# Swapping side chains in an antibody against an ABM domain-containing protein

The target is an ABM domain-containing protein from Bacteroidales.

Target sequence: MIVITRNMKVAKDFTNRVIEDLSHPSAVSKAEGFIRRDVLINRDAEDFDIIKMIIYWENKESLTKWHGSKEHQQGHIERHKQQKESGKEPINRKALNLTIEEYEVVYSLLAE

Starting antibody Fv, numbered sequentially along each chain: VH: EVQLVQSGAEVKKPGESLKISCKGSGYTFAYFWIGWVRQMPGKGLEWMGLIFAYDSTTEYSPSFQGQVTISADKSITTAYLQWSSLKASDTAMYYCARLNVILENNFDSWGQGTLVTVSS VL: DIVMTQTPLSSPVTLGQPASISCRSSQSLQIRVWLSLLSWLQQRPGQPPRLLIYEASNRASGVPDRFSGSGAGTDFTLKISRVEAEDVGVYYCMQTWIYPLTFGGGTKVEIK

Predicted structure:
Amino acid sequence: MIVITRNMKVAKDFTNRVIEDLSHPSAVSKAEGFIRRDVLINRDAEDFDIIKMIIYWENKESLTKWHGSKEHQQGHIERHKQQKESGKEPINRKALNLTIEEYEVVYSLLAE
Amino acid sequence: EVQLVQSGAEVKKPGESLKISCKGSGYTFAYFWIGWVRQMPGKGLEWMGLIFAYDSTTEYSPSFQGQVTISADKSITTAYLQWSSLKASDTAMYYCARLNVILENNFDSWGQGTLVTVSS
Amino acid sequence: DIVMTQTPLSSPVTLGQPASISCRSSQSLQIRVWLSLLSWLQQRPGQPPRLLIYEASNRASGVPDRFSGSGAGTDFTLKISRVEAEDVGVYYCMQTWIYPLTFGGGTKVEIK
Repeated sequence: MIVITRNMKVAKDFTNRVIEDLSHPSAVSKAEGFIRRDVLINRDAEDFDIIKMIIYWENKESLTKWHGSKEHQQGHIERHKQQKESGKEPINRKALNLTIEEYEVVYSLLAE
Repeated sequence: EVQLVQSGAEVKKPGESLKISCKGSGYTFAYFWIGWVRQMPGKGLEWMGLIFAYDSTTEYSPSFQGQVTISADKSITTAYLQWSSLKASDTAMYYCARLNVILENNFDSWGQGTLVTVSS
Repeated sequence: DIVMTQTPLSSPVTLGQPASISCRSSQSLQIRVWLSLLSWLQQRPGQPPRLLIYEASNRASGVPDRFSGSGAGTDFTLKISRVEAEDVGVYYCMQTWIYPLTFGGGTKVEIK
């Protein structure tokens, strides 16, 4: 089991746009090997928020197959259409302080 | 340390078959897509297709669908580009490249190229 | 298919002077509020292509900071702040969002 994290530190002005961008139903929910995706927020600081997207995959092959797939491309087309209709300017990627990390899950304890 | 090493230059006649190779090293080959790119003499770059090395799932450019076969053998970390019947218009440099999906779909490593010359 | 249009076709530049290359796509490459799937490649004479810039503005590993990428949506620019002799070659933009993946026609940078 592999976990990918996308970690962001964003000015409060951008928080809602980033959350809205990440918080959609996606074709990834039907992808082989996809387990779960969460979008987390920490609002404790006064001038920024911390946003994490945590994605669980059964294995690396499923993750990388998805990213090169036609279904992944179709999901991007749909989000792109929605953003074009908003008319808002893009956020500078540097303003997000985006980092991406990969983890192997070595232990899980689940509720019964 | 990621390397893609392609097979050597080929001189062929129209109608002959050909299979060229791209051997990956320095990474886990089965975890990545490999793309093939054509560059005709004095021309730009053209994407031919992709293969997922783990299960050989392929995606072809419409311009090359039915014209070439893309394949892989993950046991020897090698991708292939193959013609059943070469044409003079297939004379070109052919590159393989690794698609890095972790950094949002970029070709971060390229083979040295294989020159294919098809002439009577 | 997404058509990628580069200008100029040729850019003769005095050594040490800036160069600017434009790329326009037939449809927006923006797939997230911060992300456009546009890459820049460099091909030196007799060499394979090399990744310079990914996601419109991020320099690939080992790429000097005299190279910078900018733009979003449909209009993108690659700049070389001070052209050096080793920068001679052909530069291509490439979209990696929608299949078939497509390249610009190339811009030849040469020393005059």

All structures and binding effects here are computed, and it would take experiments to confirm them.

## Mutant 1

Heavy-chain Y31E, W33Y and V101T with light-chain Y99S are predicted to make the antibody far less sticky. The original residues cover the target between K60 and Q73, with W33 and Y99 hydrogen-bonding to its backbone. Losing aromatic surface may be the problem, but the mutant cannot be placed reliably, and no single swap can be blamed.

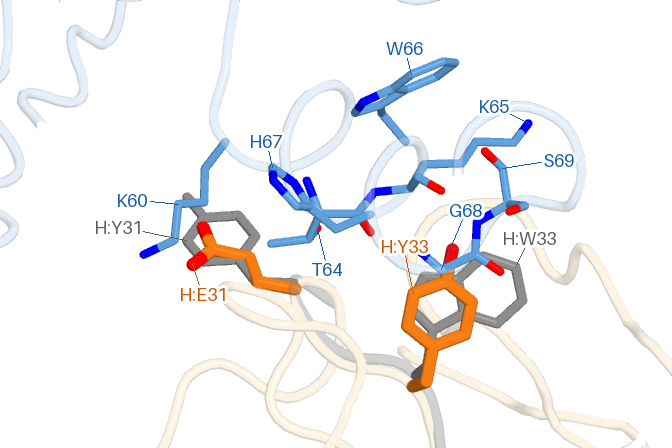
Heavy-chain Y31E and W33Y overlaid on the earlier pose near target K60, T64 and G68, with old side chains gray, new ones orange and target residues blue. The close-ups each come from a single predicted structure, whose polar contacts are dashed; only those that persist from model to model count as bonds in the text.

## Mutant 2

Heavy-chain F52E with V101S is judged far worse in predicted binding than the starting design. F52 rests against target E61, T64 and K65, and V101 against T64 and H67. The new arrangement is uncertain, though both swaps put polar groups where hydrophobic packing used to be.

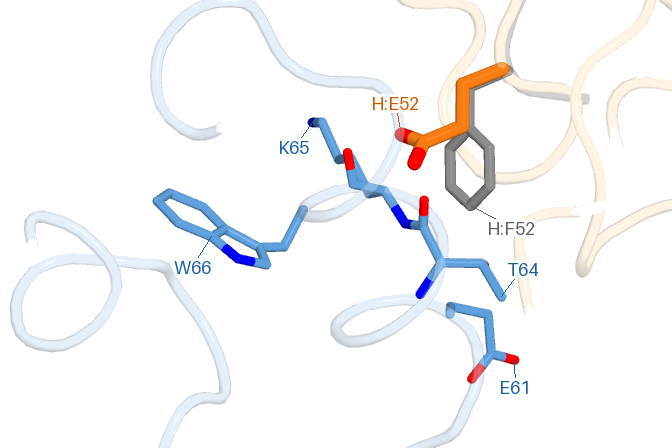
Heavy-chain F52E overlaid on the earlier pose beside target E61, T64 and K65.

## Mutant 3

Introduce heavy-chain W33Y and light-chain Y99V, and you get a steep decline in predicted binding. No dependable structure emerges. Valine cannot reproduce Y99's hydrogen bond to the backbone of target G68, and tyrosine may not match W33's bond to target T64.

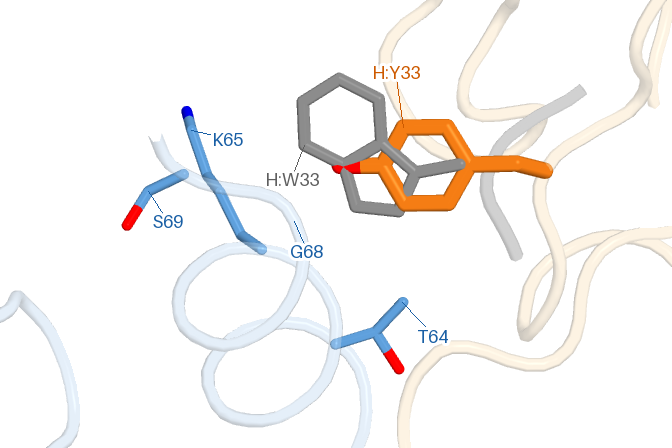
Heavy-chain W33Y with target T64, K65, G68 and S69.

## Mutant 4

With light-chain S28L and R32H in place, predicted binding is about the same as the starting design's. L28 turns a glancing contact with target H80 into packing. H32 trades a salt bridge to target D21 for a hydrogen bond and removes a positive charge beside target R79. Gains and losses may cancel, and neither swap is kept.

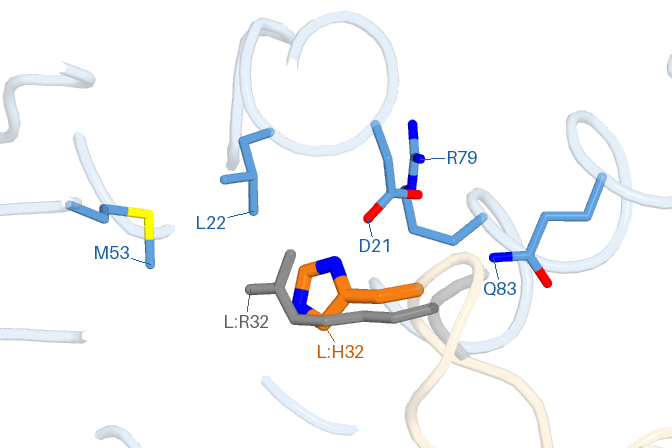
Light-chain R32H among target D21, R79 and Q83.

## Mutant 5

Heavy-chain V101Q and light-chain I31E leave computed binding flat. Q101 gives up packing against target T64 but hydrogen-bonds to the backbone of H67 and G68. E31 stays against target H76 and adds a salt bridge to R79. Polar groups must shed water to make such bonds, which may offset the gain. The starting design stays.

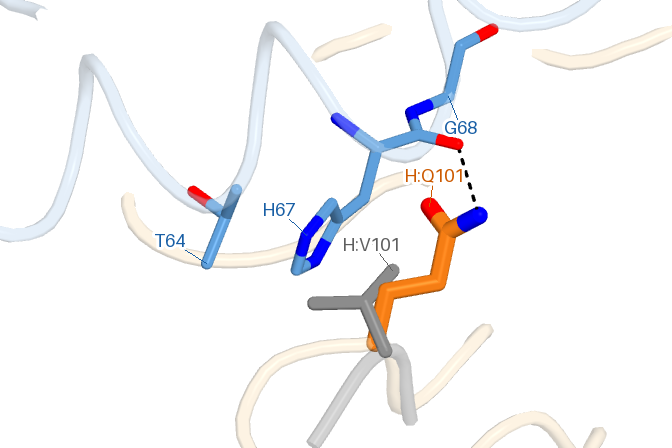
Heavy-chain V101Q beside target T64, H67 and G68.

## Mutant 6

An antibody with heavy-chain E59M and E104D plus light-chain I31R and W34K is expected to bind far less tightly. Beforehand, E59 and E104 form salt bridges with target K70 and R6, I31 touches target H76, and W34 nestles among target L22, I91, R93 and L96. Lysine seems ill suited to that largely hydrophobic patch, but four swaps and an unresolved pose leave the cause open.

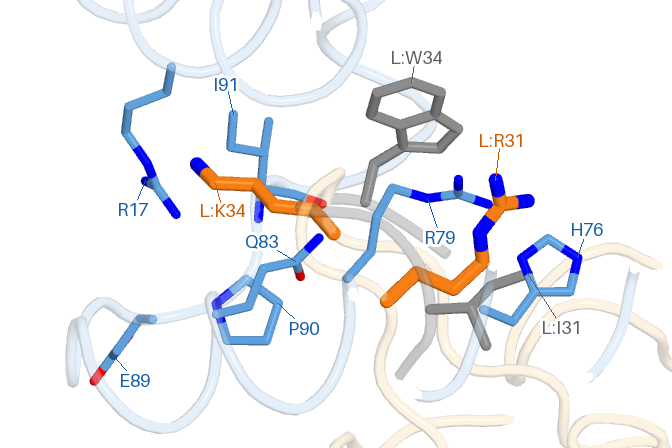
Light-chain W34K and I31R overlaid on the earlier pose near target H76, R79 and I91.

## Mutant 7

Heavy-chain Y31R and light-chain I31V make the modelled antibody no more or less sticky. The arginine preserves tyrosine's contacts with target K60, E61 and T64 and adds a salt bridge to E61, while the valine still touches target H76. Heavy-chain position 31 apparently does not need a ring. Neither swap is carried forward.

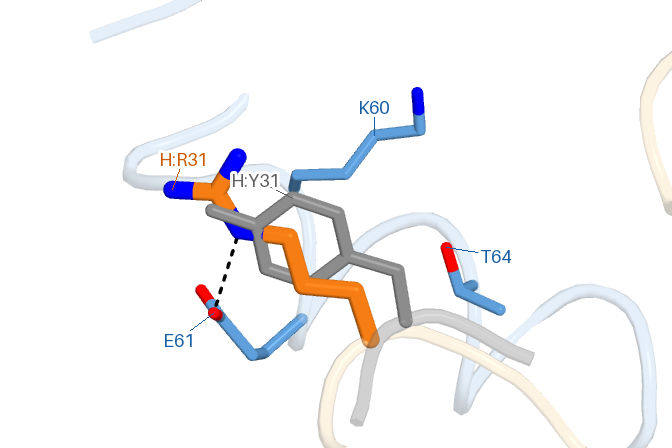
Heavy-chain Y31R with target K60, E61 and T64.

## Mutant 8

Heavy-chain T57D with light-chain Y54F is judged worse in predicted binding than the starting design. T57 touches and hydrogen-bonds to target K65, while light-chain Y54 has no consistent target contact. Aspartate beside lysine looks attractive on paper, but the mutant's placement is uncertain and the contacts do not explain the decline.

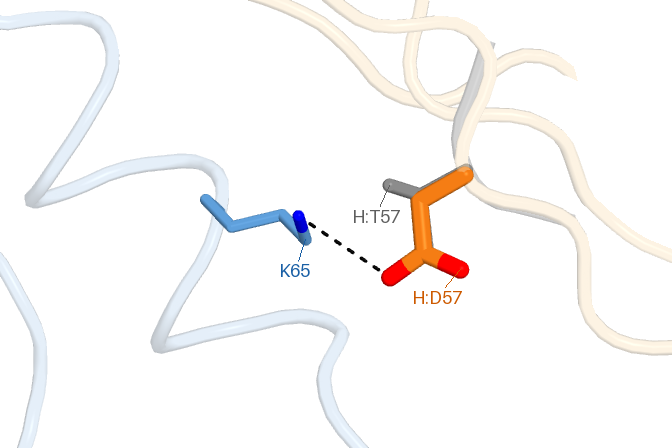
Heavy-chain T57D beside target K65.

## Mutant 9

Introduce light-chain R32G and V33I, and you get a large improvement in predicted binding. Glycine surrenders the salt bridge to target D21, but also removes a like charge next to target R79. Isoleucine keeps valine's backbone hydrogen bonds to target D21 and I91 and extends its packing to R17 and V18. Elsewhere, heavy-chain W33 gains contact with target T64 and S69.

Less repulsion, a more flexible loop and fuller packing could all contribute. This becomes the best design so far.

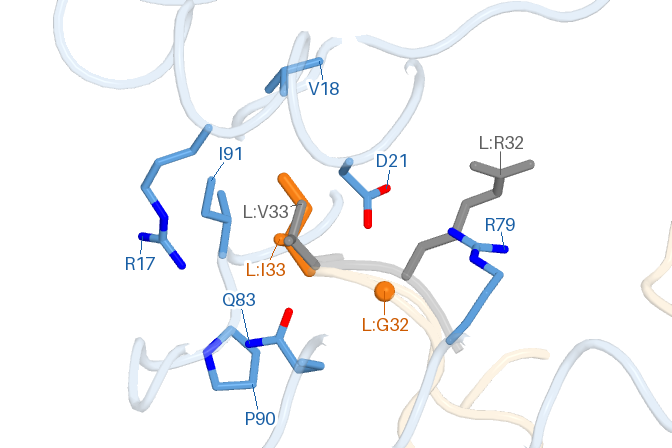
Light-chain V33I and R32G among target R17, V18, D21, R79 and I91.

## Mutant 10

With heavy-chain W33L and light-chain I31N in place, predicted binding is far weaker than for the best design so far. Leucine only grazes target T64 and G68, losing tryptophan's broad packing and its hydrogen bond to the T64 backbone. N31 adds hydrogen bonds to target H76 and R79, so the missing tryptophan looks the likelier cause.

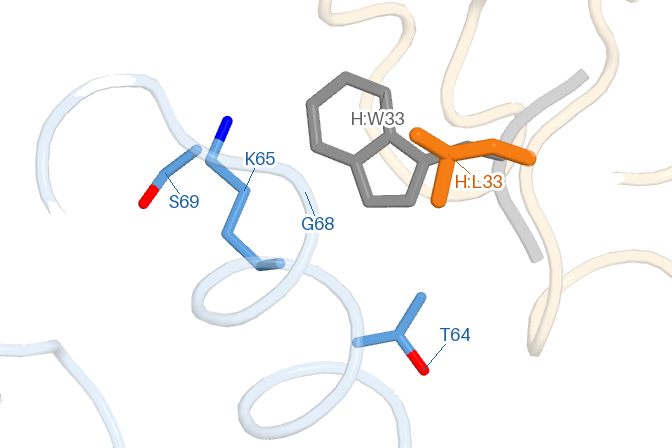
Heavy-chain W33L with target T64, K65, G68 and S69.

## Mutant 11

Light-chain I31V and N58D move computed binding up. V31 touches target R79 as well as H76. N58 hardly reaches target R93, whereas D58 lies against it and forms a salt bridge. Since I31V was part of the neutral mutant 7, the new charge pair is the more plausible contributor, though neither swap is tested alone. Both join the best design so far.

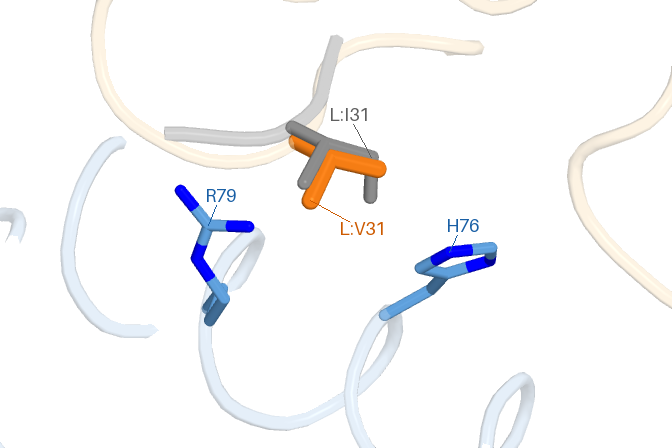
Light-chain I31V beside target H76 and R79.

## Mutant 12

With heavy-chain F52M and light-chain E55L, W97F and I98L, the antibody is expected to bind more tightly than the best design so far. M52 retains the contacts with target E61, T64 and K65, and F97 those with target H76, I77 and H80. L98 settles against target Q74 and I77, where isoleucine made little contact. L55 exchanges a salt bridge with target R93 for packing, perhaps affordable because light-chain D58 already pairs with that charge. A closer hydrophobic fit may explain the gain, and all four swaps are kept.

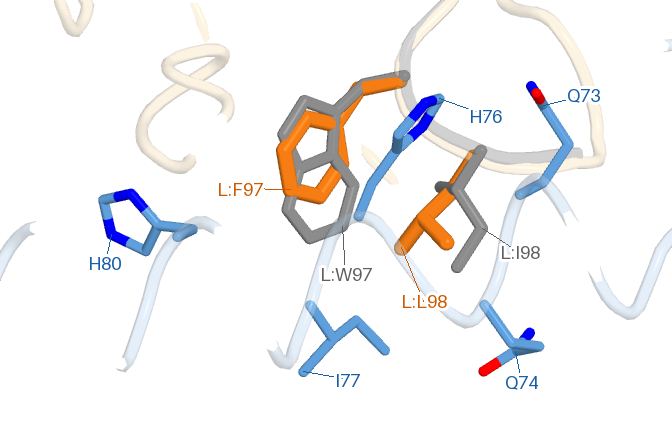
Light-chain W97F and I98L along target Q74, H76, I77 and H80.

## Mutant 13

Heavy-chain Y54S and N105D are predicted to make the antibody less sticky than the best design so far. S54 still touches target E61, as tyrosine did. D105, however, loses asparagine's hydrogen bonds to target Q73 and the H67 backbone. Asparagine's side chain can donate hydrogen bonds and aspartate's cannot, which may account for the decline.

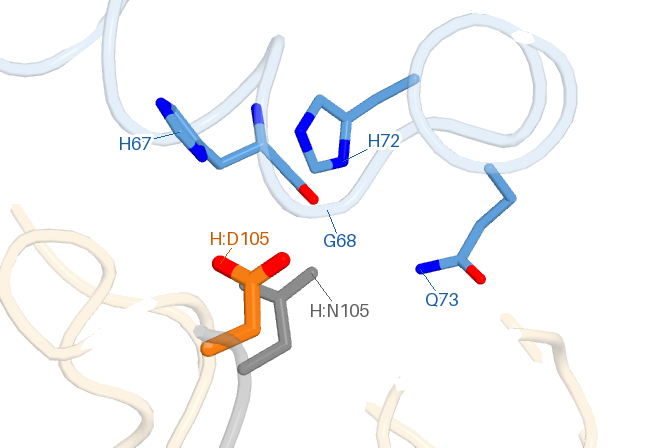
Heavy-chain N105D near target H67, H72 and Q73.

## Mutant 14

Heavy-chain L99Q with light-chain G32D, I33V and L98T is judged far worse in predicted binding than the best design so far. D32 pairs with target R79 but sits close to the negative D21, mirroring arginine's earlier conflict. V33 loses target R17 and V18, and T98 loses the packing against target Q74 and I77. Heavy-chain position 99 only brushes target G68 either way, so the light-chain swaps seem more likely to be responsible.

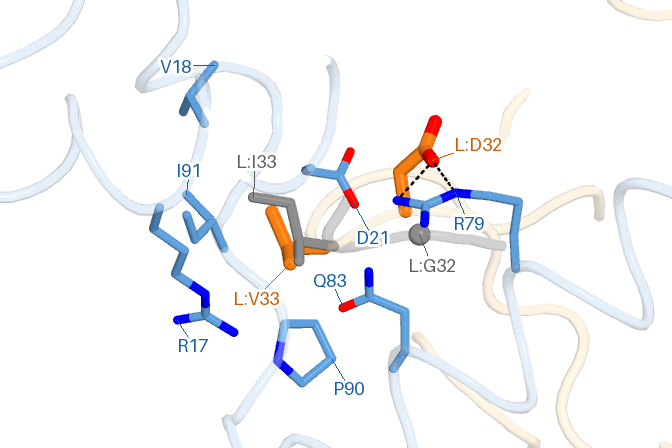
Light-chain I33V and G32D among target R17, V18, D21 and R79.

## Mutant 15

Introduce heavy-chain W33H and Y54S with light-chain I33V and L98T, and predicted binding falls sharply. The histidine keeps the hydrogen bond to target T64 but no longer covers K65, G68 or S69, while the serine still meets target E61. Light-chain V33 again loses target R17 and V18, and T98 trades its packing for a backbone hydrogen bond to target Q73. Smaller side chains probably give up too much contact surface together.

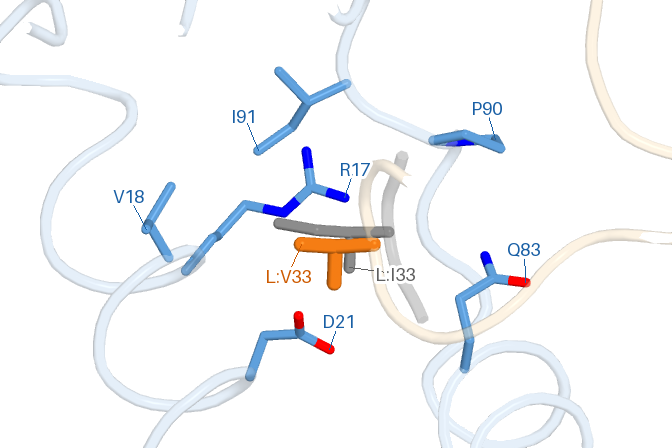
Light-chain I33V with target R17, V18, D21 and I91.

## The best design

Mutant 12 is the overall best, with far better predicted binding than the start. It carries heavy-chain F52M and light-chain I31V, R32G, V33I, E55L, N58D, W97F and I98L.

Final sequence: VH: EVQLVQSGAEVKKPGESLKISCKGSGYTFAYFWIGWVRQMPGKGLEWMGLIMAYDSTTEYSPSFQGQVTISADKSITTAYLQWSSLKASDTAMYYCARLNVILENNFDSWGQGTLVTVSS VL: DIVMTQTPLSSPVTLGQPASISCRSSQSLQVGIWLSLLSWLQQRPGQPPRLLIYLASDRASGVPDRFSGSGAGTDFTLKISRVEAEDVGVYYCMQTFLYPLTFGGGTKVEIK

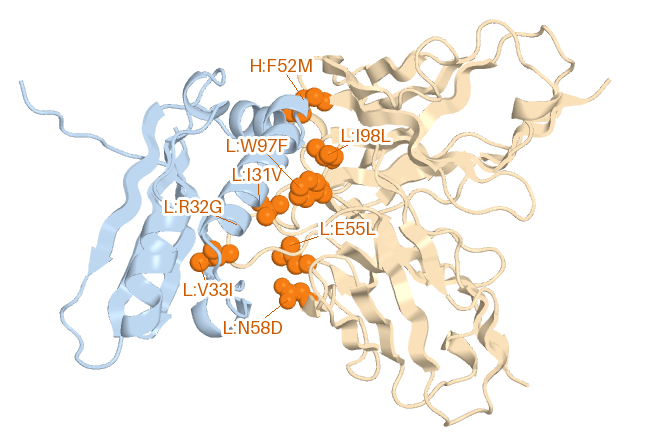
The final complex, with the target pale blue, the antibody pale orange and side chains that differ from the start as orange spheres.

## What this target wants

On the heavy chain, the predictions favor tryptophan at 33, lying across target T64, K65, G68 and S69. Every mutant replacing it fares far worse, though always alongside other swaps. They also favor a hydrophobic residue at 52 and a hydrogen-bond donor such as asparagine at 105. Positions 31 and 101 appear more tolerant.

On the light chain, they favor glycine at 32 with isoleucine at 33, which reaches target R17, V18 and I91. Leucine at 55 and aspartate at 58 offer target R93 both packing and a countercharge, while phenylalanine at 97 and leucine at 98 fit the target helix from Q74 to H80. Light-chain W34 and Y99 look worth keeping, although that evidence also comes from combined swaps.

The predictions argue against a charge at light-chain 32, between the oppositely charged target D21 and R79, and against trading broad packing for small polar side chains. Extra salt bridges and hydrogen bonds do not reliably improve modelled binding, so weigh each against the packing it replaces and the charges around it.